Side-chain replacements in a nanobody against a Flavobacterium lipocalin-like protein

The starting design was a 118-residue nanobody (VHH), modelled with its CDR2 and CDR3 loops against the strands, acidic loops and a helical stretch of a lipocalin-like domain-containing protein from an unclassified Flavobacterium. All structures here, and all effects on binding, came from computation rather than measurement. Residues are numbered sequentially along each chain, not by an antibody scheme.

Target sequence: MKKITYFLLALAGCMWAGCSSDDDGNNNNQNADIVGTYRMTAFNSPTAIDYDDDGDSSVNMMTESDCYNNTVMTLNEDGTFTSTYNGVGISSGVSSCASSVNSSGTWTRTGNTIATTTTAGGSGTNSWTWNSSGTTLSRTQANAQYPSINATTGDFEYGTGNVGYTYTLQ

Starting nanobody: QVKLEESGGGLVQAGGSLRLSCAASGRISSNYTMGWFRQTPGKERELVAAIRLKDGKIHYADSVKGRFTISRDNAKSTVYLQMNSLKPEDTAVYYCAALSFVSKDNYWGPGTQVTVSS

A model of the two together, with the target as the first chain:
């Protein structure tokens, strides 16, 4: 999509009284509250996990590992989005920070429900709830994999369950 | 900053043995797993052996079980890989790594070549 900088300068040009057929003021206010870059601030597992073995357990894995830091999603005015996901990976019983996963696609809004449809770097549609008081997007994913510890063996392994994501507008 | 340095690689006949060493330049937190990965040209790195520092739990790739033994020297922050009954398919660059599941700071050595001739 074109240079946004030019449109910001051109918006001043539509402030004159002669722009009676200009539609800029009619449509742009409905999504201005949600457009921008969000950072993930919570990744909640189905049960509290002491993943870093500090004696405190948390449902929020972001307090257990820095691997999730700088996970972001950007909603653009043109109805596109981009996303970078960072997290923990488990391979062959070894756990470490996984490589970033980049994806992109489109989004739509109905009231406080935002749907993101991934078209590159993944697929599928996710439904998010907008909360204006915290400026957050949140969702729950059923039957998702999450990093866990086998209670019997002590091995790192993926658990399966309902996980929650909270992204906060920057 | 921790640096890892491998030693002990080289050329060996099939059926022979080598011992790799990995020395760390400083303390490595117990939240790390240390181990050995190997890579042949055109392929992804694969785990060979790892030891979790917190509890000493050890993991081997199926292809090396019973032939390779990982160990550590707690006093020197050193990890070893004893490689016995070597096969030509064990030929690779072997990398020492220290990988964290709570921190983004992962450490890798520059690698040491192991070549097993028939």
């Amino acid at each position: 999509m074109k240079k946004i900088t030019y449109f910001l300068l051109a918006l001043a040009g539509c402030m004159w009284a002669g722009c009676s057929s200009d539609d800029d003021g009619n449509n742009n206010n409905q999504n201005a509250d949600i457009v921008g870059t969000y950072r993930m601030t919570a990744f909640n597992s189905p049960t509290a996990i002491d993943y870093d073995d500090d004696g405190d357990s948390s449902v929020n894995m972001m307090t257990e590992s820095d691997c999730y830091n700088n996970t972001v999603m950007t909603l653009n005015e043109d109805g596109t989005f981009t996303s970078t996901y960072n997290g923990v990976g488990i391979s062959s019983g070894v756990s470490s920070c996984a490589s970033s996963v980049n994806s992109s696609g489109t989004w739509t809004r109905t009231g406080n429900t935002i749907a993101t449809t991934t078209t590159a770097g993944g697929s599928g549609t996710n439904s998010w709830t907008w909360n204006s008081s915290g400026t957050t997007l949140s969702r729950t994913q059923a039957n998702a994999q999450y990093p866990s510890i086998n209670a019997t063996t002590g091995d790192f392994e993926y658990g399966t369950g309902n996980v929650g994501y909270t992204y906060t507008l920057q | 900053q921790v640096k890892l340095e491998e030693s002990g690689g080289g050329l060996v006949q099939a059926g022979g043995s080598l011992r790799l060493s990995c020395a760390a330049s400083g303390r490595i937190s117990s939240n790390y797993t240390m181990g050995w990965f190997r890579q042949t040209p055109g392929k992804e790195r694969e785990l060979v052996a790892a030891i979790r520092l917190k509890d000493g739990k050890i993991h081997y790739a199926d292809s090396v079980k019973g032939r390779f033994t990982i160990s550590r020297d707690n006093a020197k922050s050193t990890v070893y890989l004893q490689m016995n009954s070597l096969k030509p398919e064990d030929t690779a660059v072997y990398y020492c790594a220290a990988l964290s599941f709570v921190s983004k700071d992962n450490y890798w050595g520059p690698g040491t070549q192991v070549t097993v001739s028939s």

In CDR2, K54 and K57 formed salt bridges with target D53 and D155, R52 lay against target F156, and H59 hydrogen-bonded to the backbone of target S92. In CDR3, F101 nestled among target Y51, S95 and F156, V102 paired backbone to backbone with target D66, and K104 rested on target C67 and C97. T33 and framework L47 met target V94. Each variant was built on the current lead, initially this design, and compared with it.

Given N31P, L99F and S103V, the model expected greatly diminished binding. N31 in CDR1 had only grazed target D52, while L99 and S103 in CDR3 lay loosely beside target S96 and C97, respectively. No reliable pose emerged, and such faint contacts did not explain why.

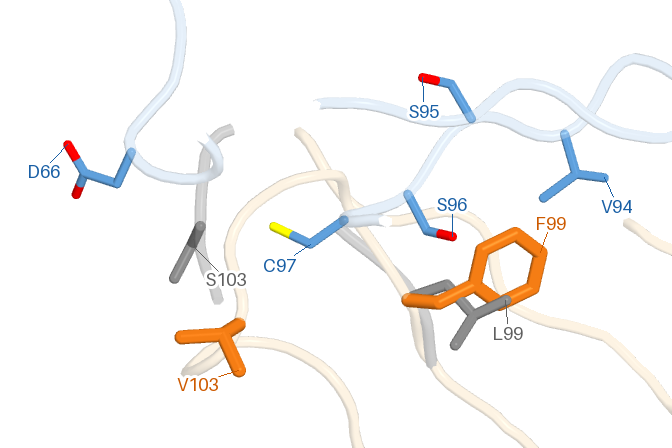
L99F and S103V laid onto the earlier pose near target D66 and V94 to C97, with old side chains gray, new ones orange and target residues blue. Here and below, any dashes link polar atoms that lie close in one sampled model; the description keeps to bonds found in a majority of the models.

T33S, S100G and N106D rendered the nanobody far less potent in predicted binding. T33 had covered target V94, and S100 and N106 had skirted target S96 and C97. The complex could not be modelled confidently. Glycine may have loosened CDR3, though its effect was not separated from the others.

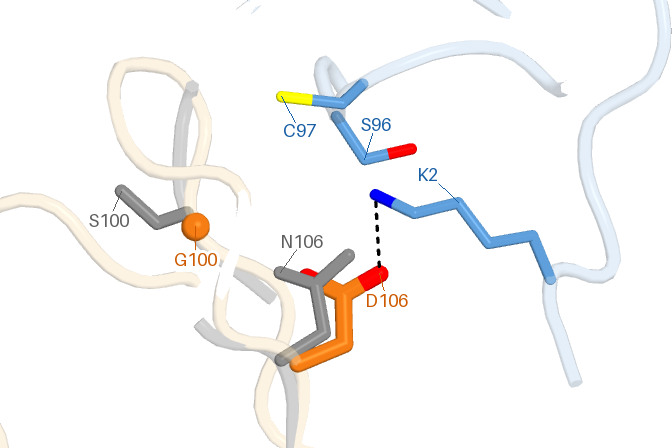
S100G and N106D near target K2, S96 and C97.

With F101Y, predicted engagement of the target intensified greatly. Like phenylalanine, tyrosine sat against target Y51, S95 and F156 and bonded through its backbone to target S65, so the contacts did not account for the gain. The added hydroxyl may have suited the partly polar surroundings. This variant became the current lead.

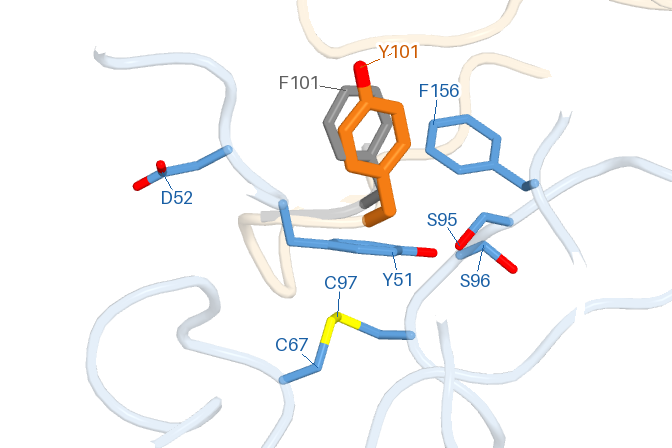
F101Y among target Y51, D52, S95 and F156.

The computed verdict on N31H, K104P and N106E was essentially unchanged binding. H31 reached the backbone of target D52, and E106 formed a salt bridge with target K3. Proline kept contact with target D66 and C97 but gave up lysine's hold on C67 and N69, and the backbone bond between S100 and target C97 disappeared. Gains and losses may have cancelled, and the lead stayed.

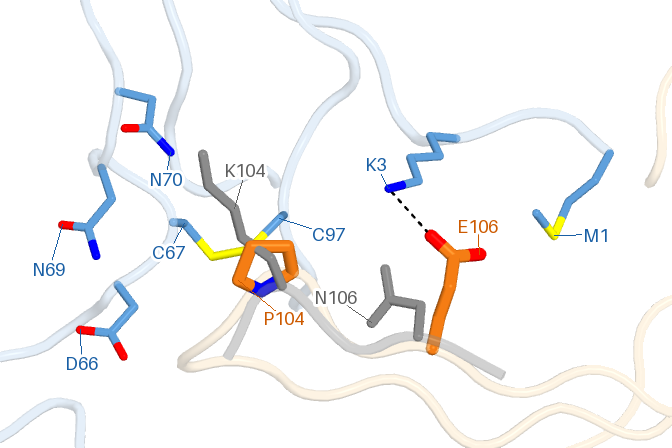
K104P and N106E with target K3, D66, C67, N69 and C97.

Given R52M, S100Q and S103N, the model anticipated much weaker binding and found no dependable pose. R52 had hydrogen-bonded to the backbone of target G154, which a methionine side chain could not do in the same way. Glutamine also added bulk where S100 had paired with target C97. Either could have contributed.

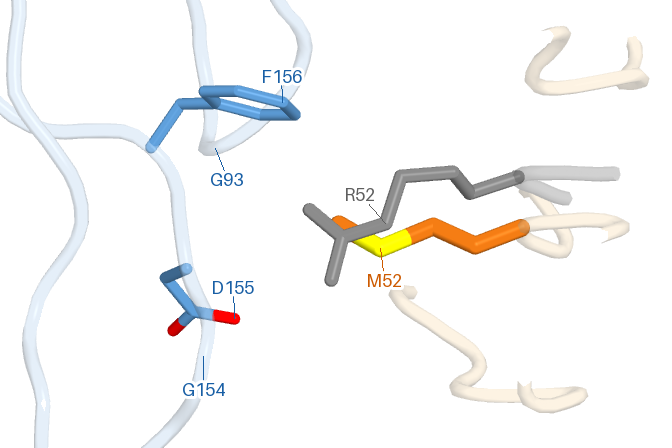
R52M beside target G154, D155 and F156.

R52K, K57R and Y101T left the nanobody a far poorer predicted binder, with no credible placement on the target. The CDR2 replacements preserved positive charge near target G154 and D155 but changed its shape and reach. Threonine, short and branched, may have fitted badly where tyrosine had spanned target Y51, S95 and F156.

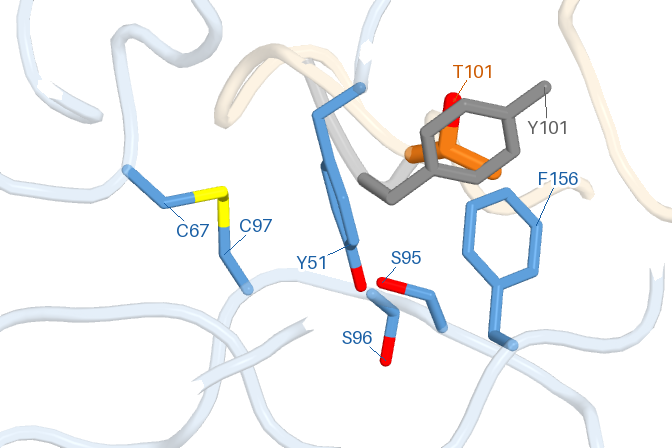
Y101T with target Y51, S95 and F156.

Modelled engagement by the R52H, Y101N and K104H variant waned sharply. H104 bonded to the backbone of target D66 and C67, but H52 made no lasting contact, and N101 touched target Y51 and S95 without reaching F156. Losing F156 from both sides, along with arginine's bond to target G154, plausibly outweighed the new bonds.

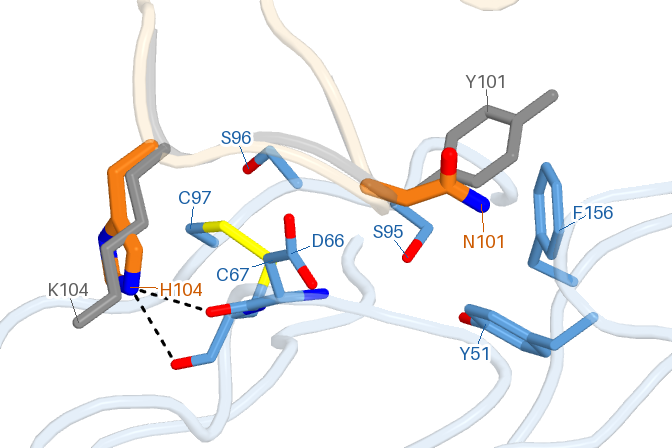
Y101N and K104H near target Y51, D66, C67, S95 and F156.

For L99W, Y101F and K104S, the predicted verdict was greatly reduced binding, without a trustworthy pose. Y101F undid the earlier gain, tryptophan may have crowded target S96 where leucine had rested, and serine lacked the length with which lysine had reached target N69.

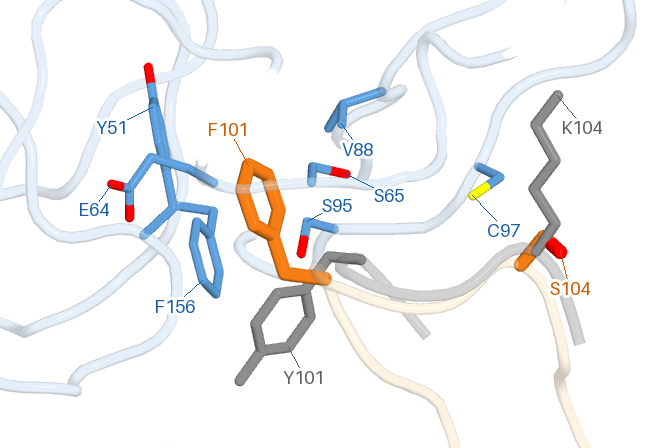
Y101F and K104S near target Y51, S65, S95, C97 and F156.

Given H59N, V102T and K104P, the model expected improved binding. H59 had only brushed target S92 and G93 in the lead, whereas asparagine bonded to the S92 backbone and to D155 and lay against V94. T102 retained valine's contacts with target D52 and D66, and P104 settled on target D66 and C97. The compact amide at 59 offered an attractive explanation, although no replacement was isolated. All three were carried forward.

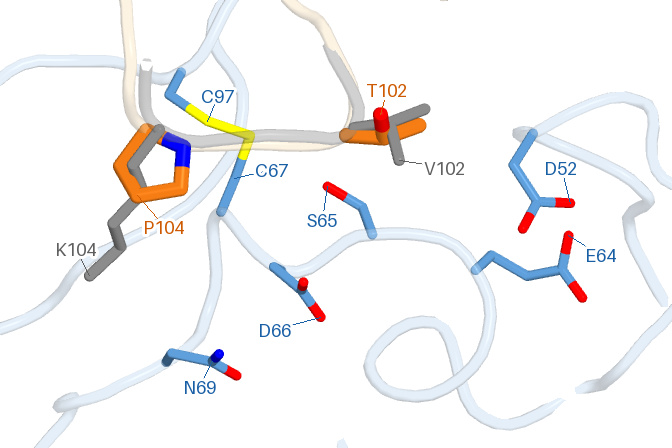
V102T and K104P beside target D52, S65, D66 and C97.

A50W, K57L and S100M made the nanobody much less potent in the prediction, and no convincing complex formed. Leucine could not keep the salt bridge from K57 to target D155. The other replacements put large side chains near target V94 and at the backbone pairing with target C97, where room may have been limited.

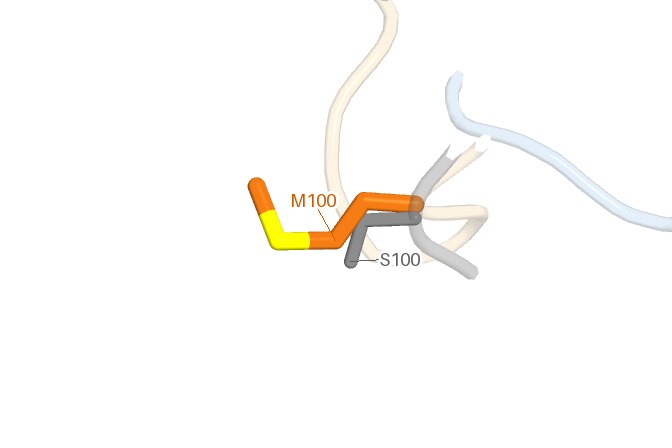
S100M laid onto the earlier pose, with no target residue close enough to be drawn.

With Y101N alone, predicted engagement persisted about unchanged. Asparagine lost contact with target F156 but stayed against Y51 and S95 and added a hydrogen bond to the Y51 backbone. K54 and K57 also gained bonds to the target backbone. Polar contacts apparently compensated for the missing ring, and the current lead kept tyrosine.

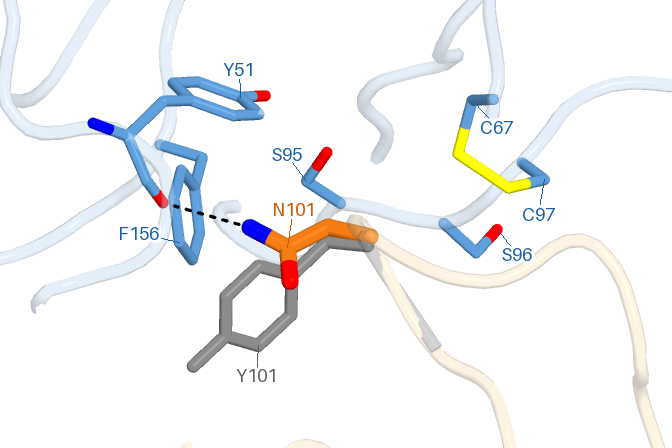
Y101N with target Y51, S95 and F156.

The modelled verdict on D55N, K57R and I58L was little change in binding. Arginine preserved the salt bridge to target D155 and bonded to the backbone of T153, suggesting that either basic residue served at 57. N55 barely reached target D53, position 58 stayed out of contact, and P104 slipped off target D66. None was kept.

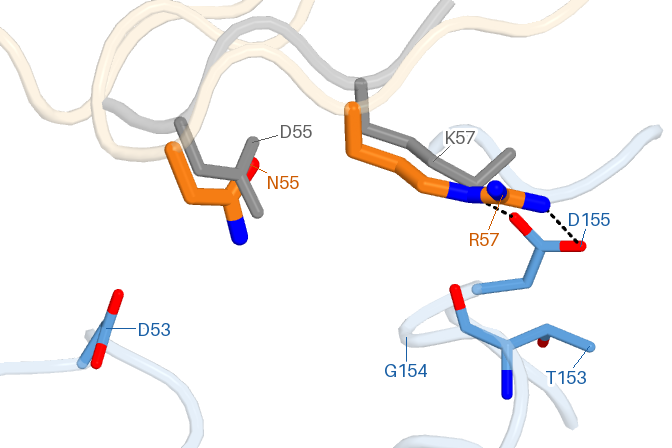
K57R and D55N near target D53, T153, G154 and D155.

Given T33I, N59L and Y101F, the model forecast sharply diminished binding. I33 pressed on target V94, and F101 kept tyrosine's contacts and added target D52. Leucine at 59, however, lost the hydrogen bonds to target S92 and D155. Added hydrophobic contact seemed a poor exchange for polar groups at 59 and 101.

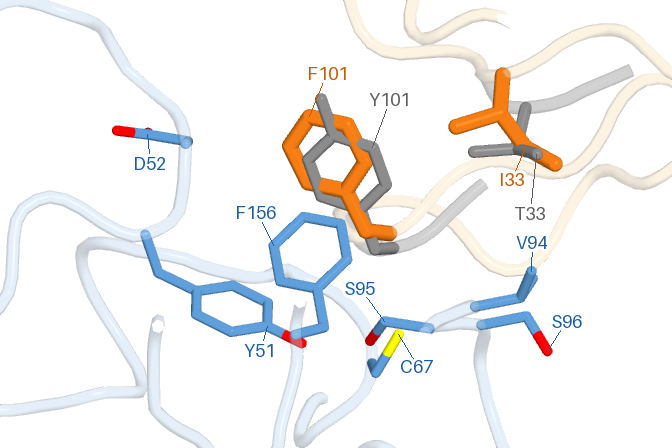
Y101F and T33I near target Y51, V94, S95 and F156.

R52K, T102I and S103M rendered the nanobody less potent in computed binding. Lysine still lay on target F156 but lacked arginine's bond to G154. I102 kept threonine's contacts and M103 added little, while P104 came away from target D66 and C97, perhaps because its bulkier neighbours shifted the loop.

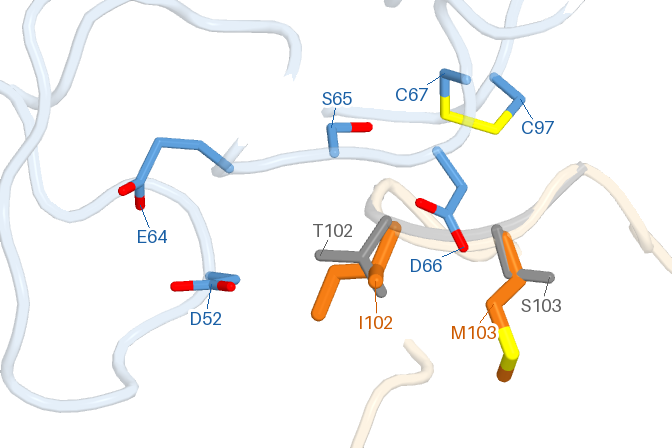
T102I and S103M beside target D52, D66, C67 and C97.

Predicted engagement by the N59H, Y101F and T102V variant fell steeply. These reversions restored the starting sequence except for P104. Histidine touched target G93 but lost asparagine's contacts with S92, V94 and D155, while positions 101 and 102 kept their partners. Proline evidently could not sustain the lead's gains by itself.

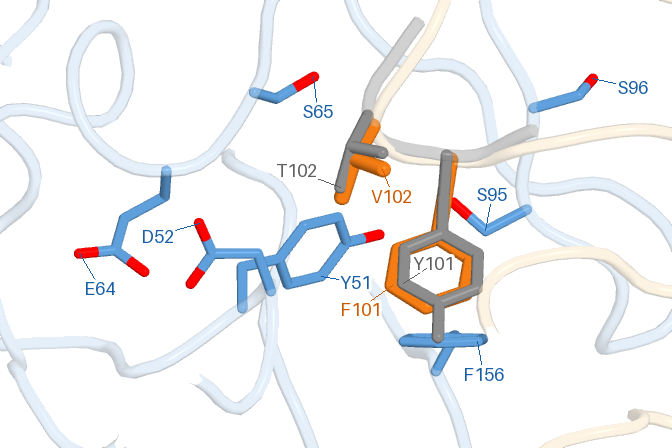
Y101F and T102V near target Y51, D52, S65, S95 and F156.

The predicted verdict on K54G was reduced binding. Glycine abandoned the contact with target D53, and N59 lost its bond to target S92. A long, positive side chain probably helped hold CDR2 against this acidic loop, though added backbone flexibility could also have mattered.

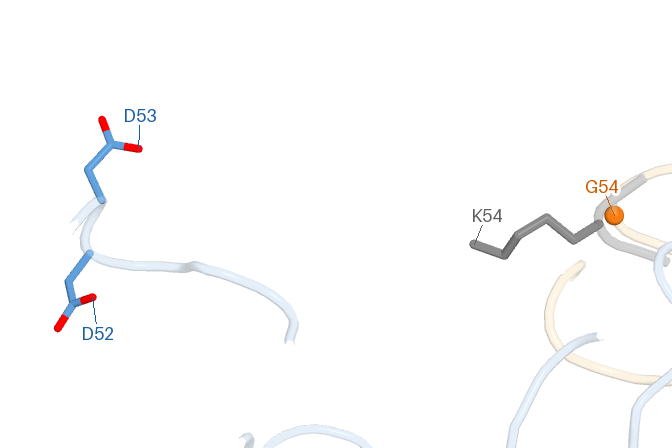
K54G beside target D52 and D53.

Given D55N, Y101N and N106E, the model expected stronger binding. N101 bonded to the backbone of target Y51 and this time also reached F156. K54 gained a bond to the target D53 backbone and T102 met target S65, although R52 and position 106 lost their bonds to target G154 and C97, respectively. D55N removed a negative charge near target D53, which may have eased repulsion. Since Y101N alone had been neutral, the gain appeared to need at least one companion replacement. This variant became the current lead.

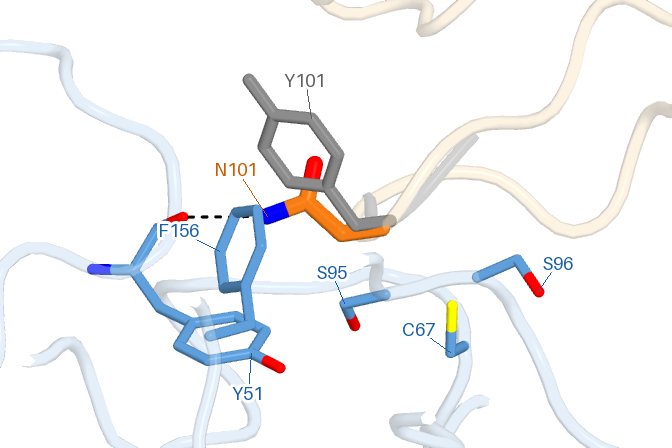
Y101N among target Y51, S95, S96 and F156.

P104S made the nanobody less potent in modelled binding. Serine kept contact with target C97 but lost D66. That contact had been lost without penalty in an earlier variant, so proline's stiffening of CDR3 may have mattered more. Proline was retained.

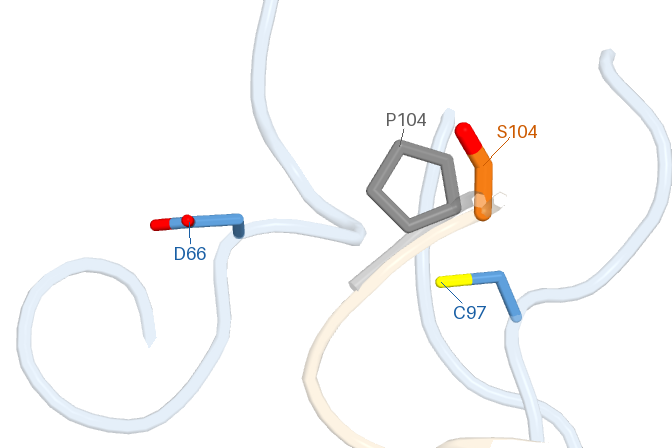
P104S beside target D66 and C97.

The best design overall carried D55N, H59N, F101N, V102T, K104P and N106E. Its interface was confidently modelled, and its predicted binding was far better than that of the start.

Final nanobody: QVKLEESGGGLVQAGGSLRLSCAASGRISSNYTMGWFRQTPGKERELVAAIRLKNGKINYADSVKGRFTISRDNAKSTVYLQMNSLKPEDTAVYYCAALSNTSPDEYWGPGTQVTVSS

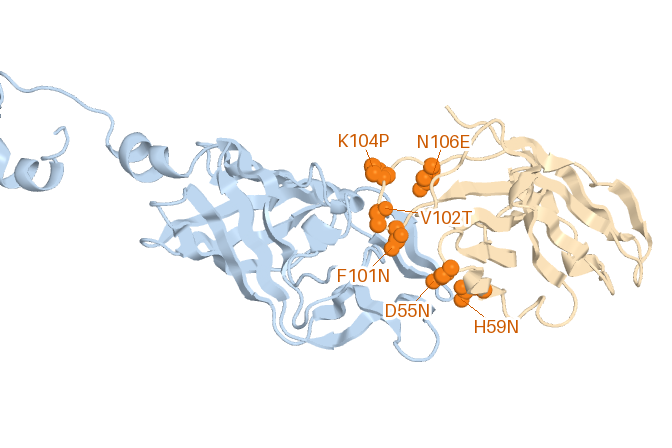
The final complex, with the target pale blue, the nanobody pale orange and side chains that differ from the start as orange spheres.

In CDR2, the predictions favored basic side chains facing the target's aspartates: lysine at 54 for D53, and lysine or arginine at 57 for D155. They also favored asparagine at 59, bridging target S92 and D155, and arginine at 52 against target F156, although neither position was varied alone.

In CDR3, they favored tyrosine or asparagine over phenylalanine at 101, where a polar group seemed to suit the site formed by target Y51, S95 and F156. S100 and T102 paired their backbones with target C97 and D66, and proline did better than serine at 104. The predictions argued against removing the lysine at 54 and, less certainly because these changes came in groups, against replacing R52 or S100, putting leucine at 57 or 59, or adding bulk at 50, 99 or 103.